Target: a copper-binding protein from Betaproteobacteria (the sequence may be one domain of it).

Target sequence: MKRLAVLSAVLMLSMSPFAPAAAQSGGMKDTDKGMDVKMDKGTKKSQATSHHATGTVKSVDPKKGTVTVDHQAVASMNWPAMSMTFKAKDKKMLEQLKPGAKVEFDFVQRGNDYVITKLN

Starting binder, a 94-residue minibinder: EDYDASKLTIKDLLKIAEKILKIVEKGNIENNKEFKRYVKILAKFAKEGKLDKLESAYNLFYPLEHLVEQEGDYDKANIKKIVESIIKLLKEQQ

Predicted structure:
């Protein structure tokens, strides 16, 4: 709490892939020495958490910077196998995505969008 | 019942999801205002986060709205899969 004013800015700048904004009730166990991970309260995991998916590229929209993927189930989100549209992180990533190609990727939820952060 | 999204219960959400499933099964989802209205109610509720027990279902509400608002493939099978998953999760919460 005493460092939380600084933490509000750090939450947005956290480089840790597992640094959700939500704090657990017991997050006070002397983790002040660089471990700012709080146990979540079950509401914020999906906003900060990277999810893994595999599938086949269905289509690409270069003007919108998006790709539609027929992906396999994504258990971390309780998603069935389905088609979803993702934003590519940048143009170079989008250029690697060809209709019909198999893809394996990580994504995050950013507001109302799902953004591919890494192609594997 | 079409309550204010801030007052919807899990039971209300389940009724809405089941109505959506019926519409999808009839096959007339394009230009169906009732279908779009029900989907938007679910999505609004997910954005407002009224019920903490629905965390796992939130991840399905946004994809459903996204698919309905796109002009691409109205893939009825894809939409049905999502709606069925929502119904299953809502039943598991209550």
């Amino acid at each position: 709490m005493k460092r939380l004013a600084v933490l509000s800015a750090v939450l947005m700048l956290s480089m840790s892939p597992f640094a959700p904004a939500a704090a657990q009730s017991g997050g006070m166990k002397d983790t002040d020495k660089g471990m700012d991970v709080k146990m979540d309260k079950g509401t914020k995991k999906s906003q900060a958490t990277s999810h893994h998916a595999t599938g086949t590229v269905k289509s690409v929209d270069p003007k919108k910077g998006t790709v539609t993927v027929d992906h396999q189930a994504v258990a971390s989100m309780n998603w069935p196998a389905m088609s979803m549209t993702f934003k590519a992180k940048d143009k170079k990533m989008l250029e690697q995505l060809k209709p019909g190609a198999k893809v394996e990727f990580d994504f995050v939820q950013r507001g109302n969008d799902y953004v591919i952060t890494k192609l594997n | 019942e079409d309550y204010d999204a801030s007052k919807l219960t899990i039971k209300d959400l389940l009724k809405i999801a089941e109505k959506i499933l019926k519409i999808v099964e009839k096959g007339n989802i394009e230009n169906n205002k009732e279908f779009k209205r029900y989907v938007k109610i679910l999505a609004k509720f997910a954005k407002e986060g009224k019920l903490d027990k629905l965390e796992s279902a939130y991840n399905l509400f946004y994809p459903l709205e996204h698919l309905v608002e796109q002009e691409g493939d109205y893939d009825k099978a894809n939409i049905k899969k999502i709606v069925e998953s929502i119904i299953k999760l809502l039943k598991e919460q209550q």

All structures and changes in binding described here were predicted by computation, and none was measured.

## Step 1: N59Y + K81Y

N59Y + K81Y vs. the reference, initially the starting binder: weaker predicted binding. In helix 3, binder N59 had rested against target M77 and made a backbone hydrogen bond to target W79. K81, in helix 4, had only grazed target P80 and A81. The tyrosines may have been too bulky, but the variant had no reliable placement to check this against.

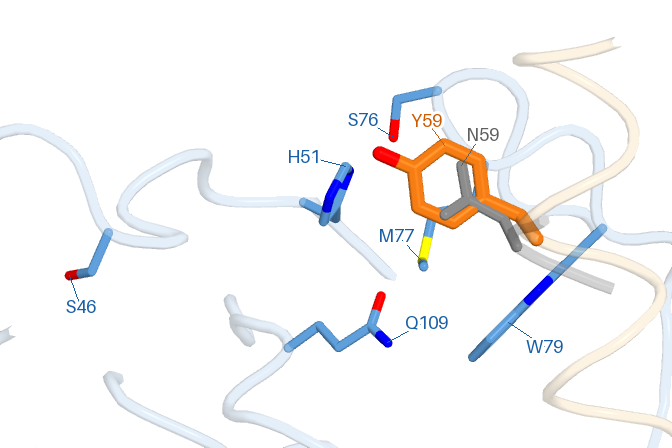
N59Y near target S76, M77 and W79, with the old side chain gray, the new one orange and target residues blue. In every panel, a dashed line is a polar contact in that particular model; the description keeps to bonds found in a majority of the models.

## Step 2: D52L + N59T

The predicted effect of D52L + N59T on binding was detrimental. Binder D52 lay in a loop with no lasting target contact. Threonine branches close to the backbone, which suits helices poorly and might have disturbed the fit beside target M77. The modelled complex was too uncertain to show which mutation was responsible.

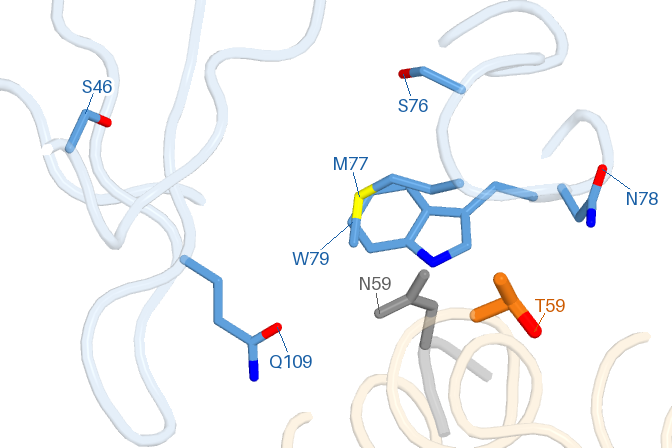
N59T near target M77, N78 and W79.

## Step 3: N59A

Within the binder, N59A left predicted affinity about the same, and the reference was kept. Alanine lay against target N78 instead of M77 and W79. The binder shifted, bringing its L60 against target P80 and its D75 into a salt bridge with target K58. The asparagine therefore seemed dispensable, perhaps because new contacts compensated.

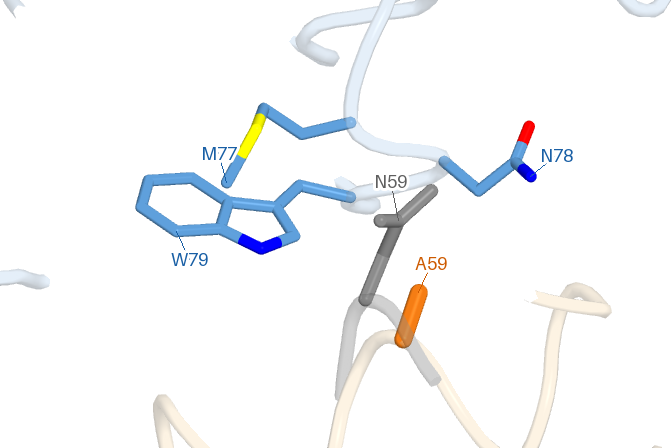
N59A near target M77, N78 and W79, with the old binder laid onto the new pose.

## Step 4: N78Q + K81F

N78Q + K81F vs. the reference: predicted to bind more weakly. Binder N78, in helix 4, had packed against the target strand at M82 and S83 and hydrogen-bonded to the S83 backbone. Glutamine's extra methylene could have misplaced that amide. However, no dependable complex emerged, and the new ring at 81 may also have contributed.

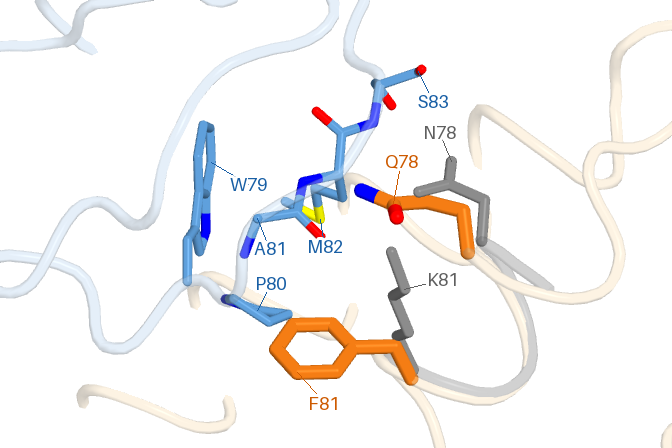
N78Q + K81F near target P80, A81, M82 and S83, with the variant laid onto the earlier pose.

## Step 5: N59D + N78Y

The computed effect of N59D + N78Y on binding was unfavorable. Aspartate put a charge where binder N59 had touched the hydrophobic target M77, and tyrosine replaced the small amide that bonded to target S83. Either could have hurt, and the variant's position on the target was unresolved.

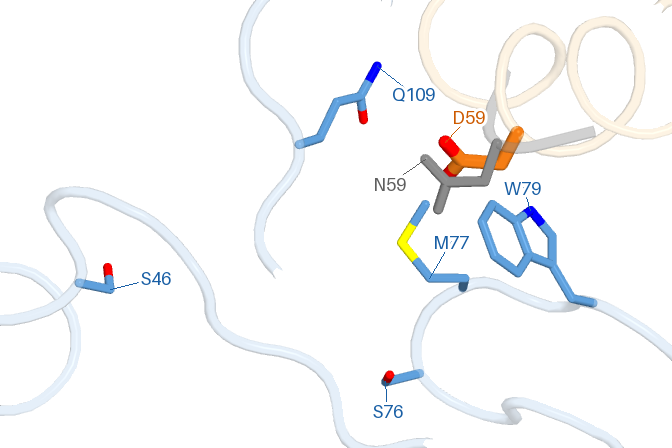
N59D near target S76, M77 and W79.

## Step 6: E55D + L60R

E55D + L60R made no clear difference to predicted affinity and was not kept. Binder position 55 stayed out of contact. L60, in helix 3, had packed against target N78 and W79, whereas arginine hydrogen-bonded to target N78, including its backbone, and leaned on P80. Binder N59 gained a hydrogen bond to the target M77 backbone, and the salt bridge to target K58 reappeared. Polar contacts apparently replaced hydrophobic packing without net gain.

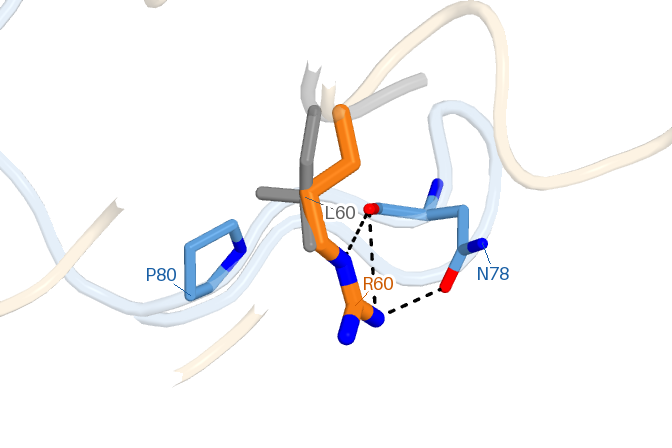
L60R near target N78 and P80, with the old binder laid onto the new pose.

## Step 7: L60K + I82H

L60K + I82H vs. the reference: weaker in the prediction, with no trustworthy binding geometry. Binder I82, in helix 4, had made a hydrophobic contact with target M82, for which the more polar histidine was probably a poor substitute. Arginine had been tolerated at 60, so I82H was the likelier cause, though lysine was never tested alone.

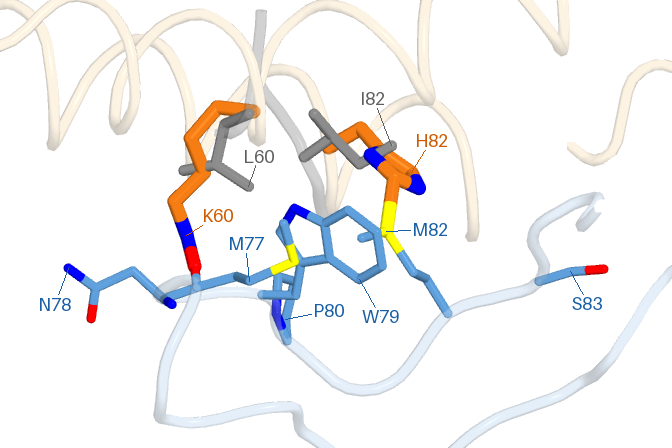
L60K + I82H near target N78, W79, P80 and M82.

## Step 8: E55R + N78Q

The modelled effect of E55R + N78Q on binding was detrimental, and again the binder could not be placed reliably. Its E55 had made no persistent target contact. Glutamine at 78 had now lost out with different partners, suggesting that asparagine's shorter reach suited the target S83 backbone.

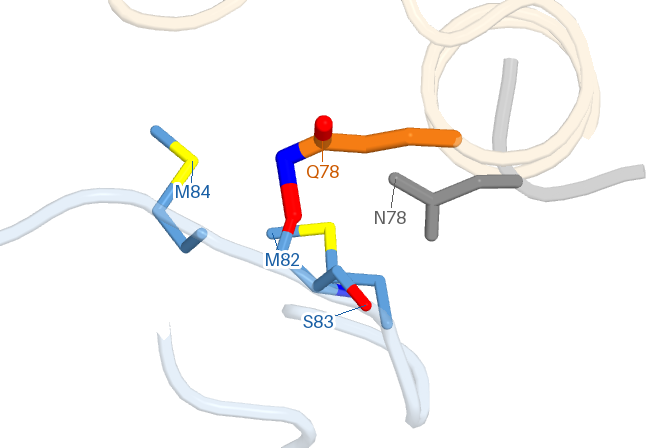
N78Q near target M82, S83 and M84.

## Step 9: K40R + E65Y

Within the binder, K40R + E65Y greatly increased predicted affinity, and this became the reference. Neither position 40 in helix 2 nor 65 in helix 3 held a steady target contact before or after. Instead the binder moved: H66 met target M84, E71 met target T85 and D75 paired with target K58, while Y62 left target Q109.

That salt bridge had also appeared in neutral variants, so the new packing along the target strand seemed the better explanation. The contacts did not reveal which mutation caused the move.

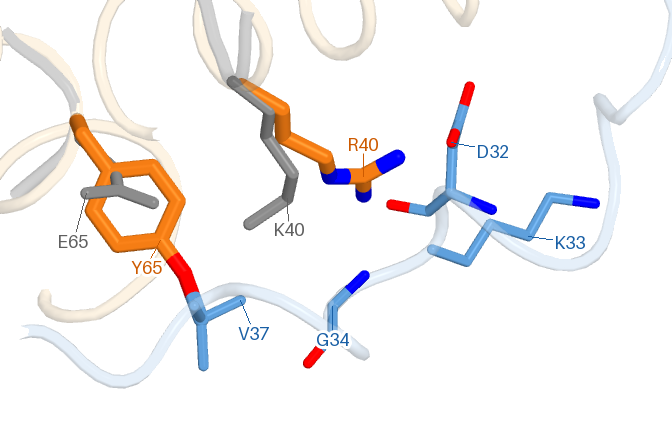
K40R + E65Y near target D32, K33, G34 and V37, with the old binder laid onto the new pose.

## Step 10: Y62R + N78E

Y62R + N78E vs. the new reference: much weaker predicted binding, and no credible docked arrangement. Binder Y62, in helix 3, had hydrogen-bonded to target N112 and packed against N112 and Y114. Arginine removed that aromatic ring. Glutamate at 78, unlike asparagine, could not normally donate a side-chain hydrogen bond to the target S83 backbone. Both losses may have mattered.

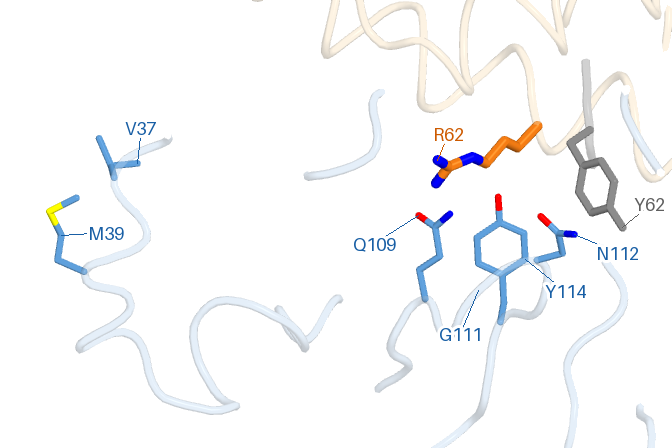
Y62R near target Q109, N112 and Y114.

## Step 11: R37E + H66E

The effect of R37E + H66E on predicted binding was detrimental. Binder position 37 stayed clear of the target. H66, in helix 3, had lain against target M84 and Y114 and hydrogen-bonded to the N112 backbone, but glutamate merely brushed N112. The binder shifted, and its E71 lost target T85. A carboxylate was probably a poor replacement for a ring on this largely hydrophobic patch.

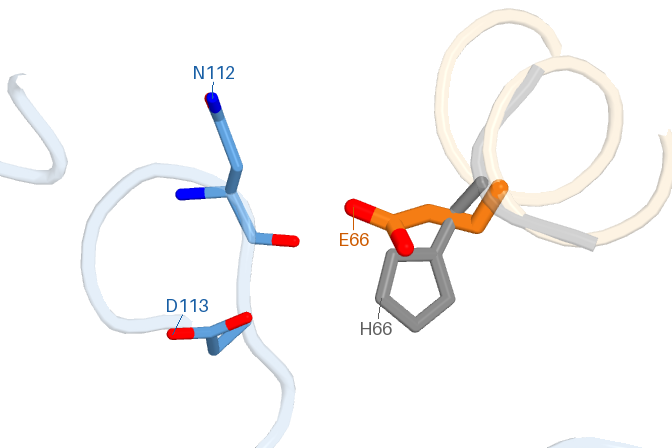
H66E near target N112 and D113, with the old binder laid onto the new pose.

## Step 12: A17S + E69F

A17S + E69F increased the binder's predicted affinity, and both were carried forward. Neither position 17 in helix 1 nor 69 in helix 3 made steady target contact in either design, so the effect was presumably indirect.

As the binder moved, E71 gained hydrogen bonds to target T85, including its backbone, and L60 replaced S56 against target N78. Binder P63 lost target M84, and the salt bridge to target K58 disappeared, again suggesting that it was not essential.

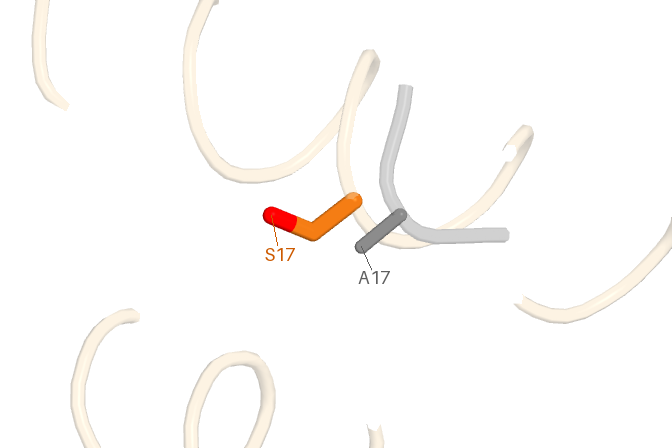
A17S, with no target residue close enough to be drawn.

## Step 13: P63A

P63A vs. the reference: much stronger predicted binding, making it the new reference. Alanine packed against target W79 just as proline had, while the binder shifted and its N59 lost the backbone hydrogen bond to W79. These contacts did not explain the gain. Proline lacks a backbone NH and strains helices, so alanine plausibly let helix 3 settle better while remaining small enough to fit.

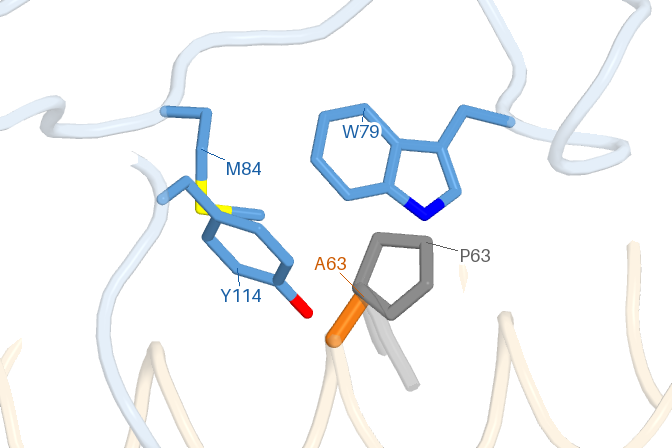
P63A near target W79, M84 and Y114.

## Step 14: K44L + Q70I

The predicted effect of K44L + Q70I on binding was favorable, and the pair entered the reference. In helix 2, binder K44 had lacked a stable contact, but leucine reached target V37. In helix 3, isoleucine kept glutamine's packing against target N112. With the accompanying shift, binder R40 met target M35. Added packing on this hydrophobic target loop could explain the gain, although neither mutation was isolated.

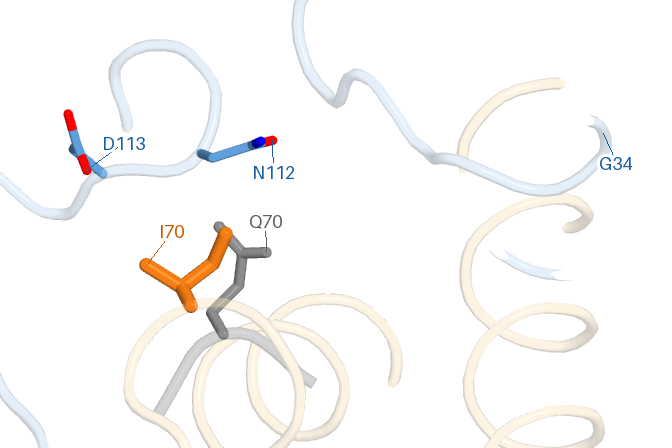
Q70I near target G34, N112 and D113.

## Step 15: N31Y + K36Y

Within the binder, N31Y + K36Y left expected affinity essentially unchanged and was not adopted. Loop position 31 remained out of contact. In helix 2, tyrosine packed against target M28, which K36 had only skimmed, and the binder moved. A ring can pack well on methionine, but this contact brought no evident benefit.

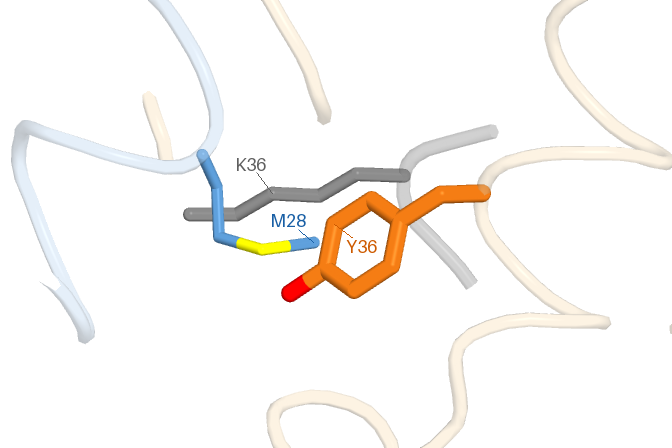
K36Y near target M28.

## Step 16: K19R

K19R vs. the reference: equivalent predicted binding, so lysine stayed. This helix 1 swap preserved the positive charge, and neither side chain engaged the target. The modelled binder shifted without any notable change in contacts.

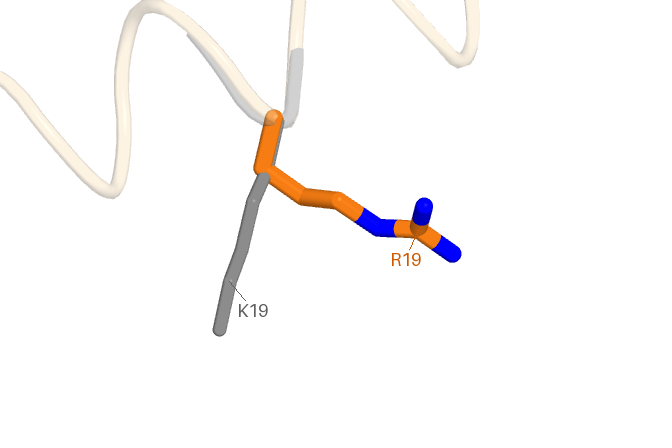
K19R, with the old binder laid onto the new pose and no target residue close enough to be drawn.

## Step 17: K36F + L67F

The computed effect of K36F + L67F on binding was neutral, and the reference stood. Binder F36 made no steady target contact. L67, in helix 3, had nestled against target M82 and M84, whereas phenylalanine only grazed S83. In the shifted complex, binder N78 lost target M82 and binder N59 regained its backbone hydrogen bond to target W79, so gains and losses may have cancelled.

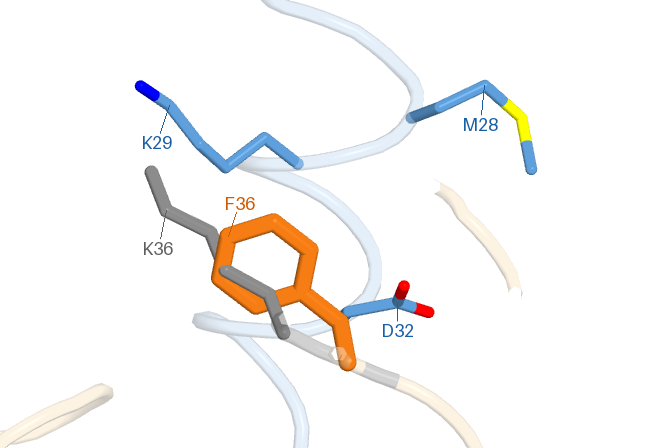
K36F near target M28, K29 and D32.

## Step 18: K33M + A63F

K33M + A63F sharply decreased predicted affinity. Binder K33, in helix 2, had touched target G27. A63 had packed against target W79 and by now also made a backbone hydrogen bond to target Y114. Phenylalanine probably overfilled that space, but no convincing complex was obtained, and K33M could have contributed.

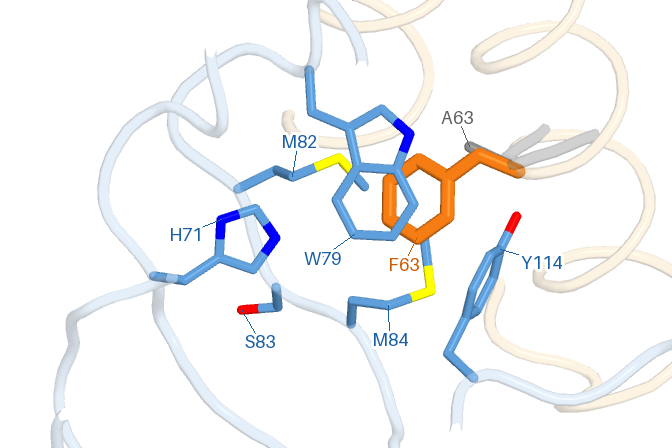
A63F near target W79, M82, M84 and Y114, with the variant laid onto the earlier pose.

## Step 19: L60I + A63V

L60I + A63V vs. the reference: weaker predicted binding. Isoleucine kept target N78 but lost W79. Valine touched target W79, M82, M84 and Y114, without alanine's backbone hydrogen bond. Binder S56 traded packing for a backbone hydrogen bond to target N78, and Y62 bonded to target N112, but L44 and Y65 both lost target V37. The two beta-branched residues may have unsettled helix 3, costing more than valine's broader contact returned.

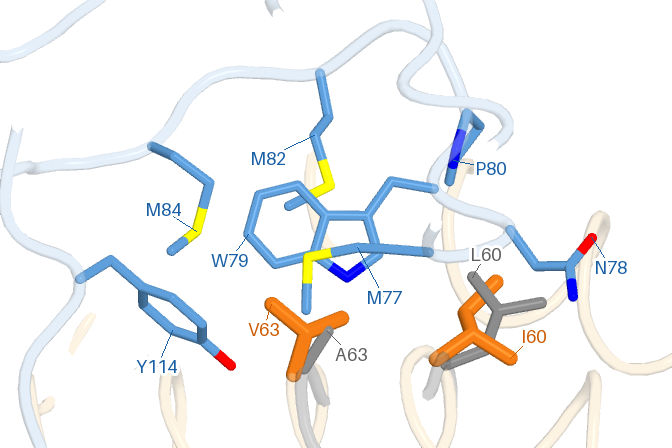
L60I + A63V near target N78, W79, M82, M84 and Y114, with the old binder laid onto the new pose.

## The final design

The best design came from step 14 and carried A17S + K40R + K44L + P63A + E65Y + E69F + Q70I. It had a confidently modelled interface and was predicted to bind far better than the starting binder.

Final sequence: EDYDASKLTIKDLLKISEKILKIVEKGNIENNKEFKRYVRILALFAKEGKLDKLESAYNLFYALYHLVFIEGDYDKANIKKIVESIIKLLKEQQ

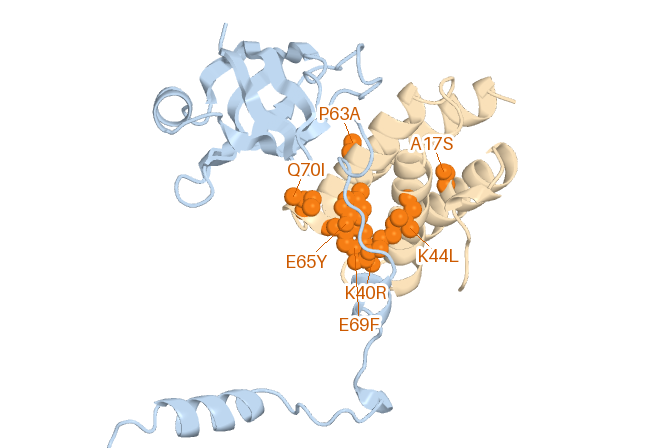
The final complex, with the target pale blue, the binder pale orange and side chains that differ from the start as orange spheres.

## What this target wants

The predictions favored a small, helix-friendly residue at binder position 63, against target W79. Alanine clearly beat proline, and variants carrying valine or phenylalanine did worse. Around it, binder L60 covered target N78 and W79, L67 and I82 met the target's M82/M84 patch, and H66 lay against target M84 and Y114. The predictions argued against an acid at 66, while 60 tolerated arginine and 59 tolerated alanine.

Along the target strand, the models favored well-placed polar groups: binder E71 at target T85, and binder N78 at the target S83 backbone. Every replacement of binder N78 fared worse, though always alongside another mutation.

The favored design also packed against the target's M35–M39 loop, using R40 on M35, A43, L44 and Y65 on V37, and Y62 on M39, while binder I70 rested on target N112. Extra contact with target M28 or a salt bridge to target K58 offered no clear predicted gain. The predictions favored keeping this hydrophobic packing and the strand hydrogen bonds, and avoiding proline or added bulk at 63.